Scientist: The target is a NadR/Ttd14 AAA domain-containing protein from unclassified Bacteroidota.

Target sequence: MKKIVLIGAESTGKTTMAKQLAKYYNTIFLHEYAREYIENLKRNYCYKDLIKISKKQIELENKYKKKANKYFFLDTDLIITKIWFLEVFKKIPYFLEKKILENKADLYLIMATDIKWEFDKTRENGNQKIRNYLQNLYEKELINYNFNYEIIKGKNEKRFENALLKIENFFSKKIIF

Starting minibinder: QREEFGVSPSGYKQAKEIFEEVKASSSSSSLSSLLFFSKDSFSFLFLRGFLEVVARESKDEEDKRLIRRELEEAARQ

Backbone model:
Amino acid sequence: MKKIVLIGAESTGKTTMAKQLAKYYNTIFLHEYAREYIENLKRNYCYKDLIKISKKQIELENKYKKKANKYFFLDTDLIITKIWFLEVFKKIPYFLEKKILENKADLYLIMATDIKWEFDKTRENGNQKIRNYLQNLYEKELINYNFNYEIIKGKNEKRFENALLKIENFFSKKIIF
Amino acid sequence: QREEFGVSPSGYKQAKEIFEEVKASSSSSSLSSLLFFSKDSFSFLFLRGFLEVVARESKDEEDKRLIRRELEEAARQ
Repeated sequence: MKKIVLIGAESTGKTTMAKQLAKYYNTIFLHEYAREYIENLKRNYCYKDLIKISKKQIELENKYKKKANKYFFLDTDLIITKIWFLEVFKKIPYFLEKKILENKADLYLIMATDIKWEFDKTRENGNQKIRNYLQNLYEKELINYNFNYEIIKGKNEKRFENALLKIENFFSKKIIF
Repeated sequence: QREEFGVSPSGYKQAKEIFEEVKASSSSSSLSSLLFFSKDSFSFLFLRGFLEVVARESKDEEDKRLIRRELEEAARQ
């Protein structure tokens, strides 16, 4: 079983891609637990909330990987959570680094910010700045860990086809004549 | 909780620039527009965390009140 993690901001089509890939490979994907936790929170989040989110995400990953076939797709990762800790709280919990290394994916797919969201002019520029900033941080962390990643670009069906190509090329390179 | 929020210098700069741009727009819904993001969006969660620090560090009492009021309202959704 190979673990494939999708990384990117919400507006990059990350969740839609995870669903499409899981359907194509007849397997499952794991939703980001942070959404459920924050949706039910009636106050602004704090450091302890991120700790709870991190631990629950690890638990859910271990539970659901038993149901996956050849591939297991994840709509988030502890690298995203690490950046969240560092950017907002300037510190990380003692267990996080070890868990990132232990739970290393076989491949990371970075969803590029080339998708356009022009439904509201006022929000568009602010969203793009934050998305680009976070995507740069995500890539830097993957490079620092020397983790395998590919950047997925394109629109609509081509974006999905590009993801398939990157996955197949990465895992199917065993025999070259 | 507010004391718990730290500062990433570059992240703080991004959030402060966005807040100042929204404030300068003169729109009555400008800060609401800043917090319009889905509450499960990472960009929105990032901004909510950093806006706590912007409010804490601001010497402008009107800015502090506005930011905290909007953060409390967003949390009730």

Colleague: Every structure and binding effect here is computed, not measured.

Scientist: The first variant changes the binder's Phe36 to Ser, Phe50 to Tyr, Glu52 to Asp and Leu71 to Gly. The start has no reliable placement on the target, so their contacts are unknown. How does it compare?

Colleague: It is predicted to bind worse. It has no reliable placement either, so contacts can't explain why. The start remains our working design.

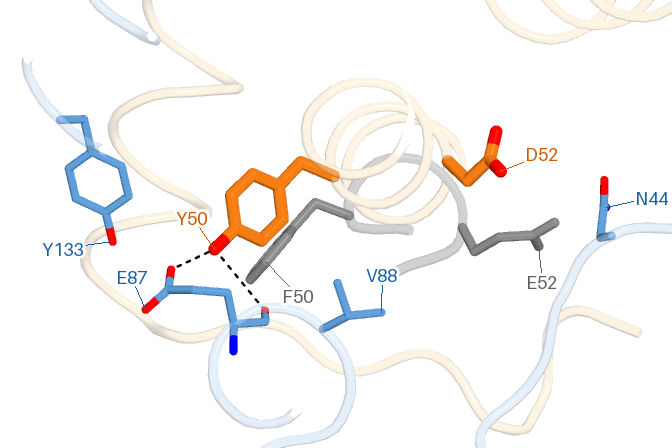
Phe50 to Tyr and Glu52 to Asp with target Asn44, Glu87, Val88 and Tyr133; old side chains are gray, new ones orange and target residues blue. Throughout, dashed lines are the polar contacts of just the one model drawn; some don't hold up in repeat predictions, and the text doesn't count them.

Scientist: Would Gly6 to Asn, in a binder loop with no known contacts, raise or lower binding?

Colleague: Raise it greatly, by prediction. Asn6 makes backbone hydrogen bonds with target Val88, Phe89 and Lys90 and rests against the last two. Replacing flexible glycine may steady the loop for this pairing. This becomes the working design.

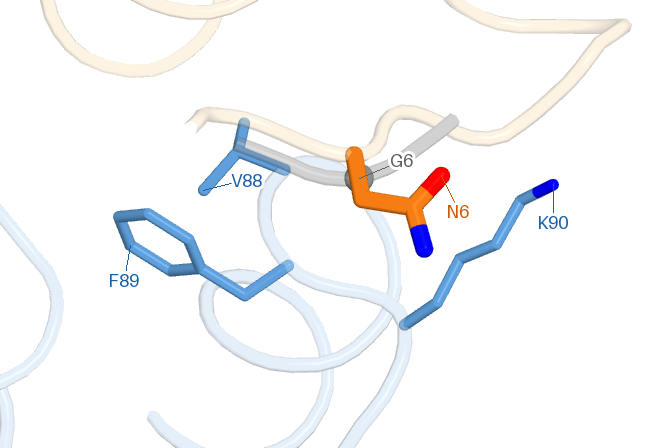
Gly6 to Asn with target Val88, Phe89 and Lys90.

Scientist: Next come Leu34 to Val, Asp40 to Glu, Phe46 to Tyr and Arg48 to His. Leu34 has no steady contact, Asp40's backbone bonds to target Arg35, Phe46 sits against target Ile83, Trp84, Glu87 and Leu134, and Arg48 only grazes the surface. Stronger, weaker or no change?

Colleague: A much weaker predicted binder, with no dependable placement, so we drop it. Tyr46's hydroxyl may suit that mostly hydrophobic patch poorly, but any of the four could be responsible.

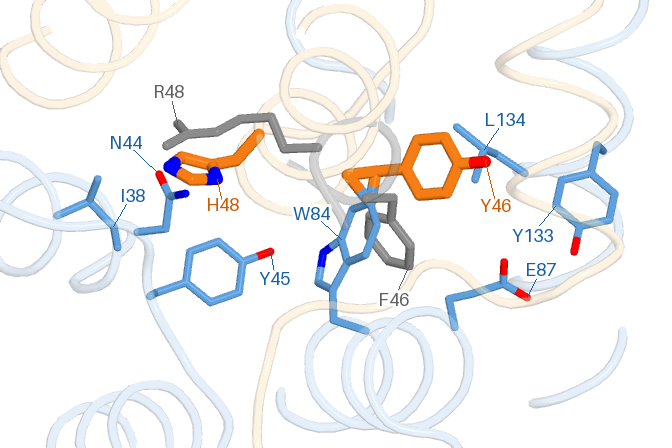
Phe46 to Tyr and Arg48 to His with target Ile38, Tyr45, Trp84, Glu87 and Leu134.

Scientist: What about Phe5 to Tyr, Gln14 to Leu, Ser33 to Asn and Phe46 to Met? Phe46 occupies that same patch, Phe5 touches target Tyr45, Val88 and Phe89, Gln14 touches target Tyr133, and Ser33 has no steady partner.

Colleague: The variant is predicted to bind better, and all four carry forward. Tyr5 adds a hydrogen bond to the target's Tyr45 backbone. Leu14 spreads across target Lys129, Ile130 and Tyr133, Asn33 reaches target Arg123, and Met46 keeps most of the patch. Broader nonpolar packing may help, though no swap is isolated.

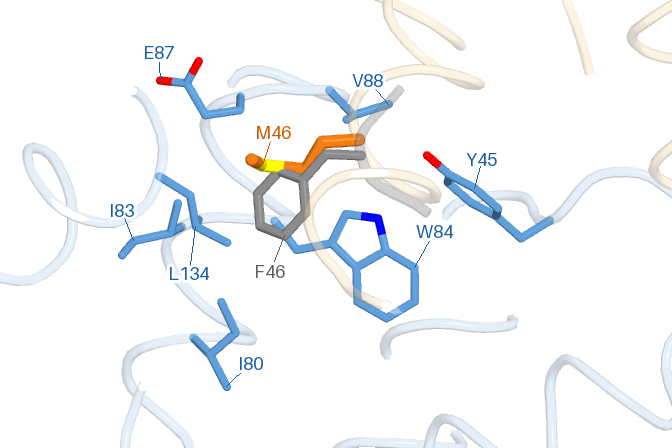
Phe46 to Met with target Ile83, Trp84, Glu87 and Leu134.

Scientist: The binder's Asn6 now pairs backbones with target Val88 and Lys90, and leans on Phe89 and Lys90. Which way does Asn6 to Trp move binding?

Colleague: Sharply down, in the prediction, so Asn stays. Trp6 touches target Glu87, Phe89 and Lys90, but loses the Lys90 bond, and the binder's Ser8 loses its backbone bond to target Glu87. The bulky ring probably disturbs the loop's alignment.

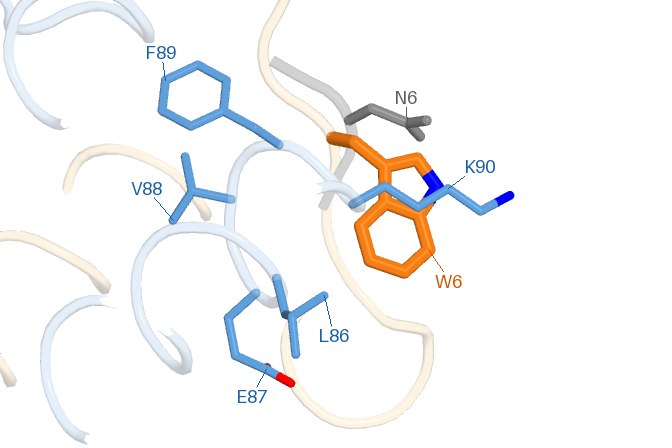
Asn6 to Trp with target Glu87, Val88, Phe89 and Lys90.

Scientist: Then classify Asn6 to Gln, with Asp40 to Ser and Phe42 to Pro. Asp40, in a loop, skims target Arg35. Phe42, early in the third helix, covers target Glu32, Ala34, Ile80 and Trp84.

Colleague: Essentially no predicted change, and we keep the working design. Gln6 retains the packing and the Val88 bond, Ser40 hydrogen-bonds to target Glu39, and Pro42 keeps all its partners but Ala34. Gains and losses may cancel.

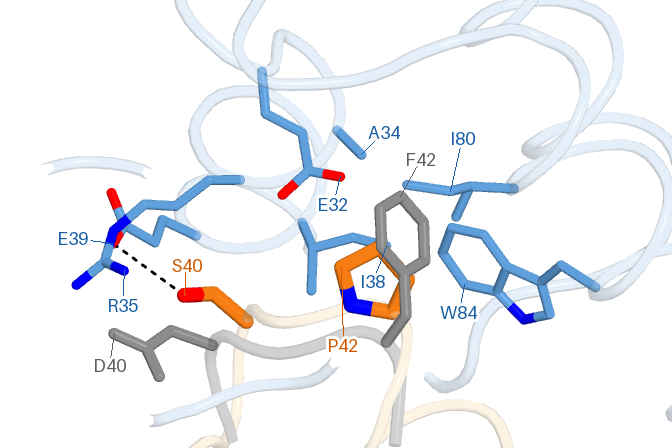
Phe42 to Pro and Asp40 to Ser with target Glu32, Arg35, Glu39, Ile80 and Trp84.

Scientist: Gly49, in that helix, bonds to target Tyr45 through its backbone. How does Gly49 to Ala compare?

Colleague: Predicted binding is comparable, so Gly stays. Ala49 gives up the bond and touches target Val88 with its methyl group, apparently an even trade.

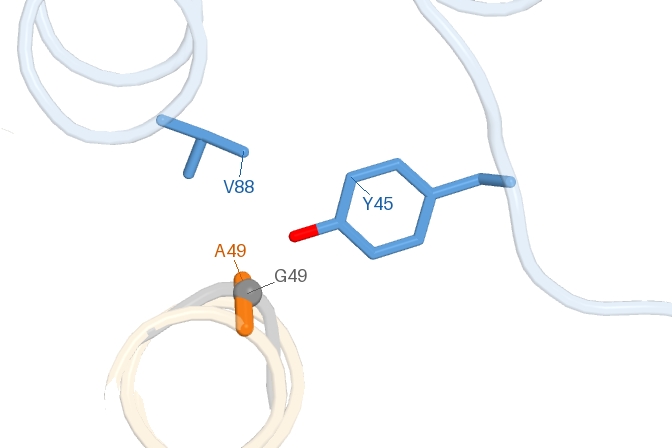
Gly49 to Ala with target Tyr45 and Val88.

Scientist: Suppose Phe42 to Pro comes with Phe36 to Ala and Ser38 to Asp, two positions without steady target contacts. Up or down?

Colleague: Up, the prediction says, and this becomes the working design. Ala36 stays off the interface, while Pro42 touches target Glu32, Ile80 and Trp84. Asp38 forms a salt bridge with target Arg35, despite lying near the like-charged Glu10. That bridge could explain the gain, and proline suits a helix's start, but the three effects aren't separated.

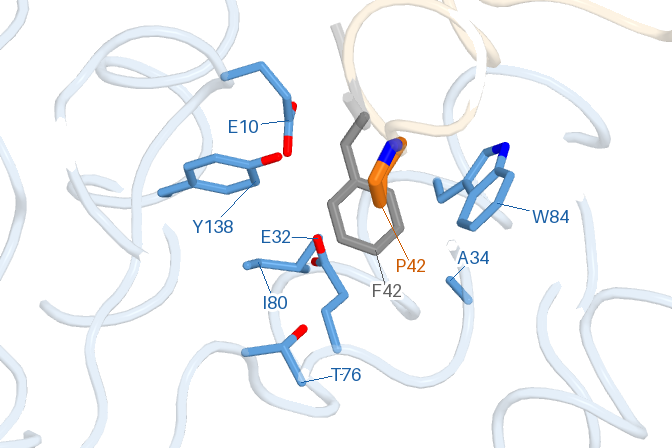
Phe42 to Pro with target Glu32, Ala34, Ile80 and Trp84.

Scientist: Phe37, in the binder's second helix, lies against target Ser11, Trp117 and Phe119. Where does Phe37 to Glu fall?

Colleague: Under no change in predicted binding, so we keep Phe. Glu37 hydrogen-bonds to target Asn127 and forms a salt bridge with Arg131, though it nears the negative Glu118. Polar contacts seem to compensate for the lost aromatic packing.

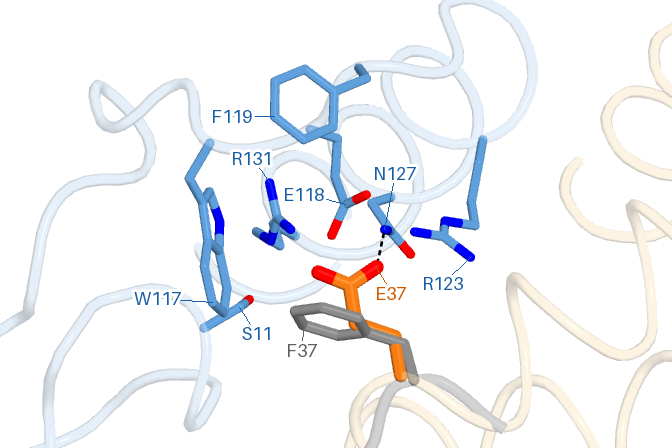
Phe37 to Glu with target Trp117, Glu118, Phe119, Asn127 and Arg131.

Scientist: Now Asn6 to Gln, Gly11 to Met and Ser43 to Gln. Asn6 still meets target Val88, Phe89 and Lys90. Gly11's backbone bonds to target Tyr133, and Ser43 is hydrogen-bonded to target Glu10. How does that compare?

Colleague: It is predicted to bind far worse and is discarded. Gln6 loses Phe89, and Gln43 keeps only the bond to Glu10's backbone while reaching target Ile130 and Leu134. Met11 touches Tyr133, but the binder's positions 8, 10 and 11 all lose their hydrogen bonds to it. Gln6 was tolerated in an earlier combination, so I suspect crowding at 11 or 43.

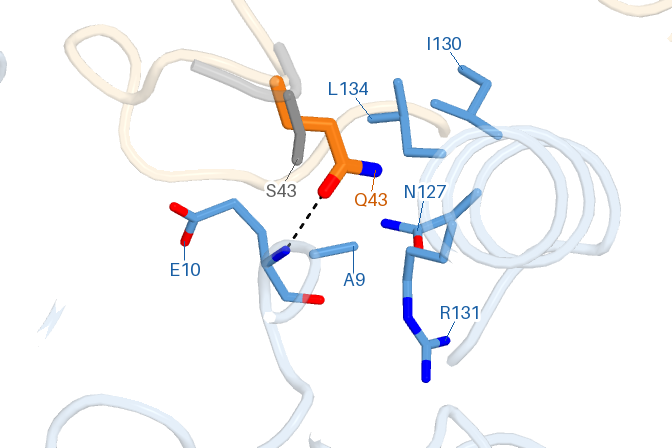
Ser43 to Gln with target Glu10, Ile130 and Leu134.

Scientist: Glu4, in the first loop, only brushes target Phe89. Would Glu4 to Gln raise or lower binding?

Colleague: Neither, by prediction, and Glu stays. Gln4 is equally peripheral, so the charge probably matters little there.

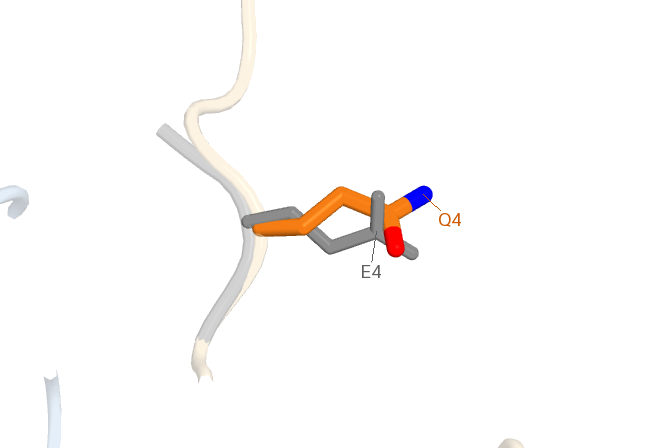
Glu4 to Gln, with no target residue near enough to draw.

Scientist: The binder's Asn33 rests against target Arg123. Is Asn33 to Asp stronger, weaker or unchanged?

Colleague: Predicted to be about unchanged, so we keep Asn. Opposite charges might attract, but Asp33 hardly reaches the arginine and forms no salt bridge.

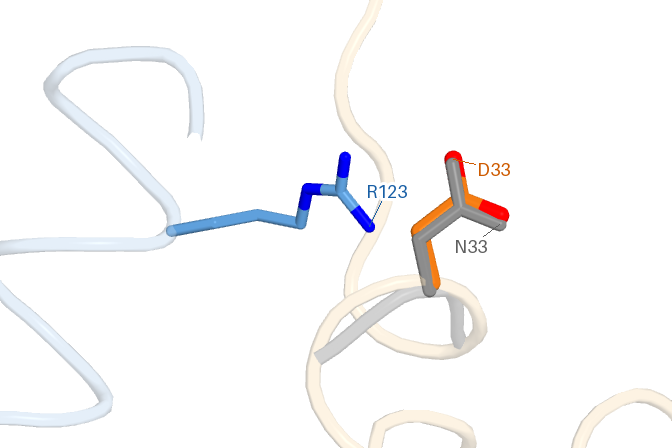
Asn33 to Asp with target Arg123.

Scientist: Consider Leu14 to Gly, Ser25 to Thr, Asp40 to Asn and Leu45 to Phe. On the target, Leu14 covers Lys129, Ile130 and Tyr133, Ser25 touches Thr122, Asp40 touches Ile38 and Glu39, and Leu45 nestles among Ile38, Tyr45 and Trp84. How does it fare?

Colleague: Predicted binding is far worse, with no trustworthy placement, so nothing carries forward. Gly14 removes a packing side chain and may loosen the first helix, while Phe45 may be too large. Neither is tested alone.

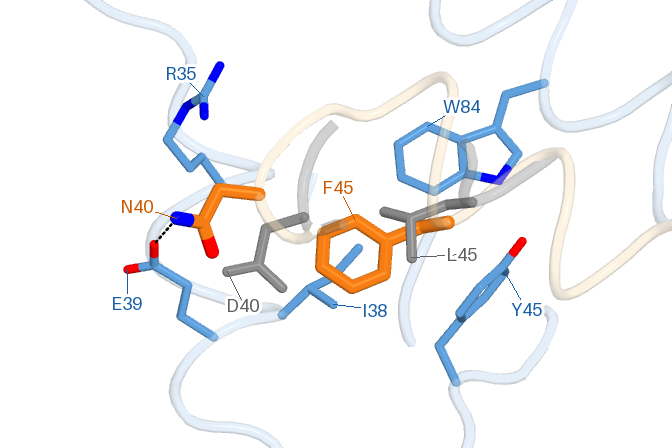
Leu45 to Phe and Asp40 to Asn with target Arg35, Ile38, Glu39, Tyr45 and Trp84.

Scientist: And Val7 to Tyr, Gly11 to Val and Gly49 to Leu? Val7 touches target Val88 and bonds to Lys90 through its backbone, Gly11 bonds to target Tyr133, and Gly49 now just skirts target Tyr45.

Colleague: They are expected to lower binding greatly, and are dropped. No convincing placement remains. All three add bulk, so crowding is plausible, though I can't say where.

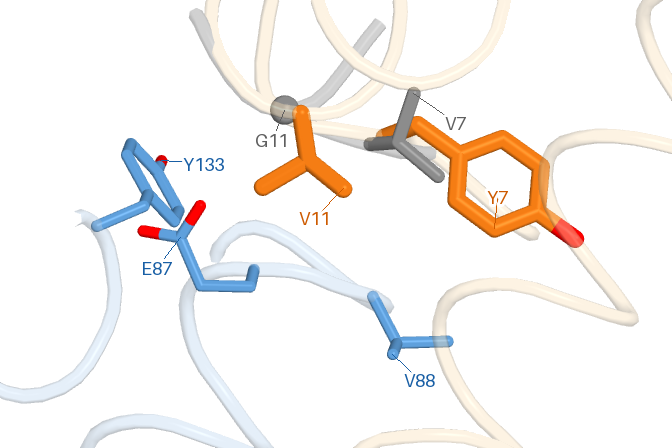
Val7 to Tyr and Gly11 to Val with target Glu87, Val88 and Tyr133.

Scientist: How would you class Tyr5 to Phe, Asn6 to Gly and Asp38 to Ser? Tyr5 bonds to target Tyr45's backbone, Asn6 leans on target Phe89 and Lys90, and Asp38 pairs with target Arg35.

Colleague: As a much weaker predicted binder, so the working design stands. Phe5 still packs but loses its hydrogen bond. Gly6 makes backbone bonds but no longer packs, and Ser38 loses the salt bridge. Any of these could contribute.

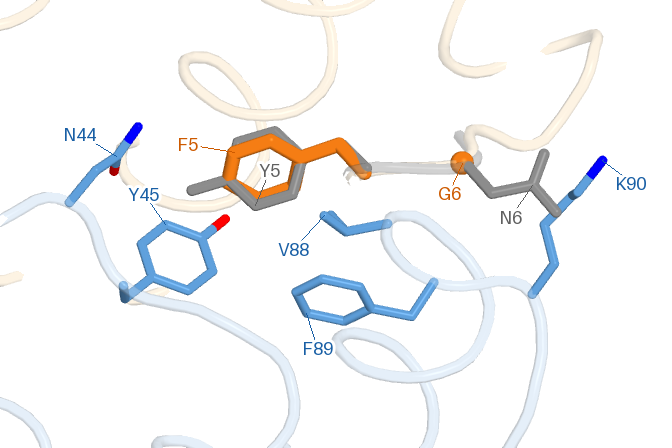
Tyr5 to Phe and Asn6 to Gly with target Asn44, Tyr45, Val88, Phe89 and Lys90.

Scientist: How does Tyr5 to Phe compare on its own, given Tyr5's hydrogen bond and its packing against target Tyr45, Val88 and Phe89?

Colleague: It is predicted to bind comparably, and Tyr stays. Phe5 keeps that packing and adds target Asn44, so the hydroxyl seems dispensable. The previous loss therefore probably comes from Gly6, Ser38 or both.

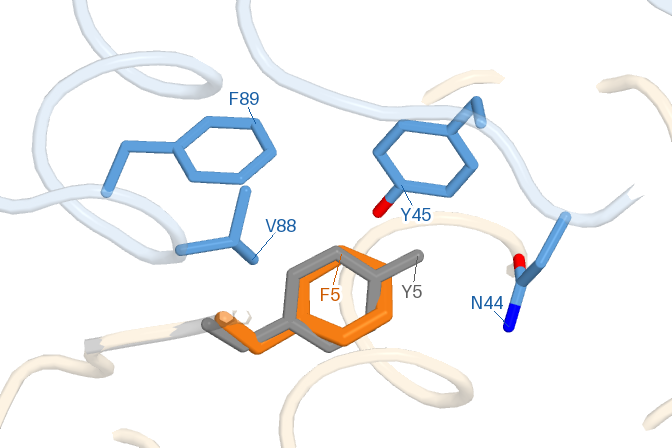
Tyr5 to Phe with target Asn44, Tyr45, Val88 and Phe89.

Scientist: Which design is best overall?

Colleague: The one carrying Tyr5, Asn6, Leu14, Asn33, Ala36, Asp38, Pro42 and Met46. It has a confident modelled interface and far better predicted binding than the start.

Final sequence: QREEYNVSPSGYKLAKEIFEEVKASSSSSSLSNLLAFDKDSPSFLMLRGFLEVVARESKDEEDKRLIRRELEEAARQ

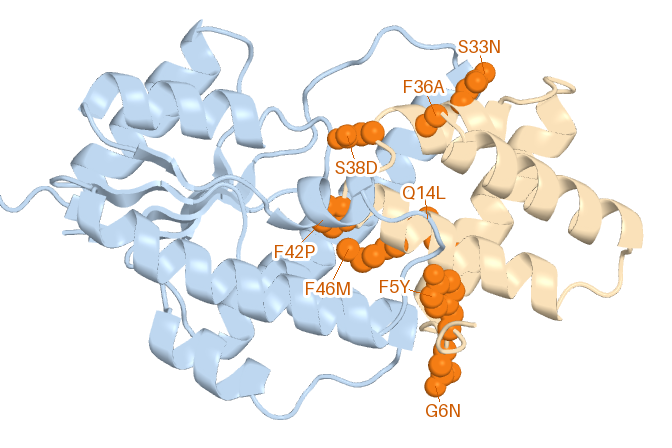
The final complex, with the target pale blue, the binder pale orange and side chains that differ from the start as orange spheres.

Scientist: So what does this target want from a binder?

Colleague: The predictions favor a loop that pairs its backbone with the target's Glu87 to Lys90 stretch, with an aromatic ring at binder position 5 and Asn at 6. Asn6 has the clearest support; avoid Trp there, and probably Gly.

Evidence elsewhere comes from contacts and combined swaps. Small residues at binder positions 8, 10 and 11 hydrogen-bond to target Tyr133, with Leu14 packing alongside. Nonpolar Pro42, Leu45 and Met46 surround target Trp84, Ser43 bonds to target Glu10, and acidic Asp38 pairs with target Arg35.

Binder positions 4, 33 and 37 tolerate the charge changes tried, and 49 accepts Ala. Be wary of stripping Leu14 or adding bulk at 7, 11, 43 or 45, since each such change appears only in variants predicted to bind far worse.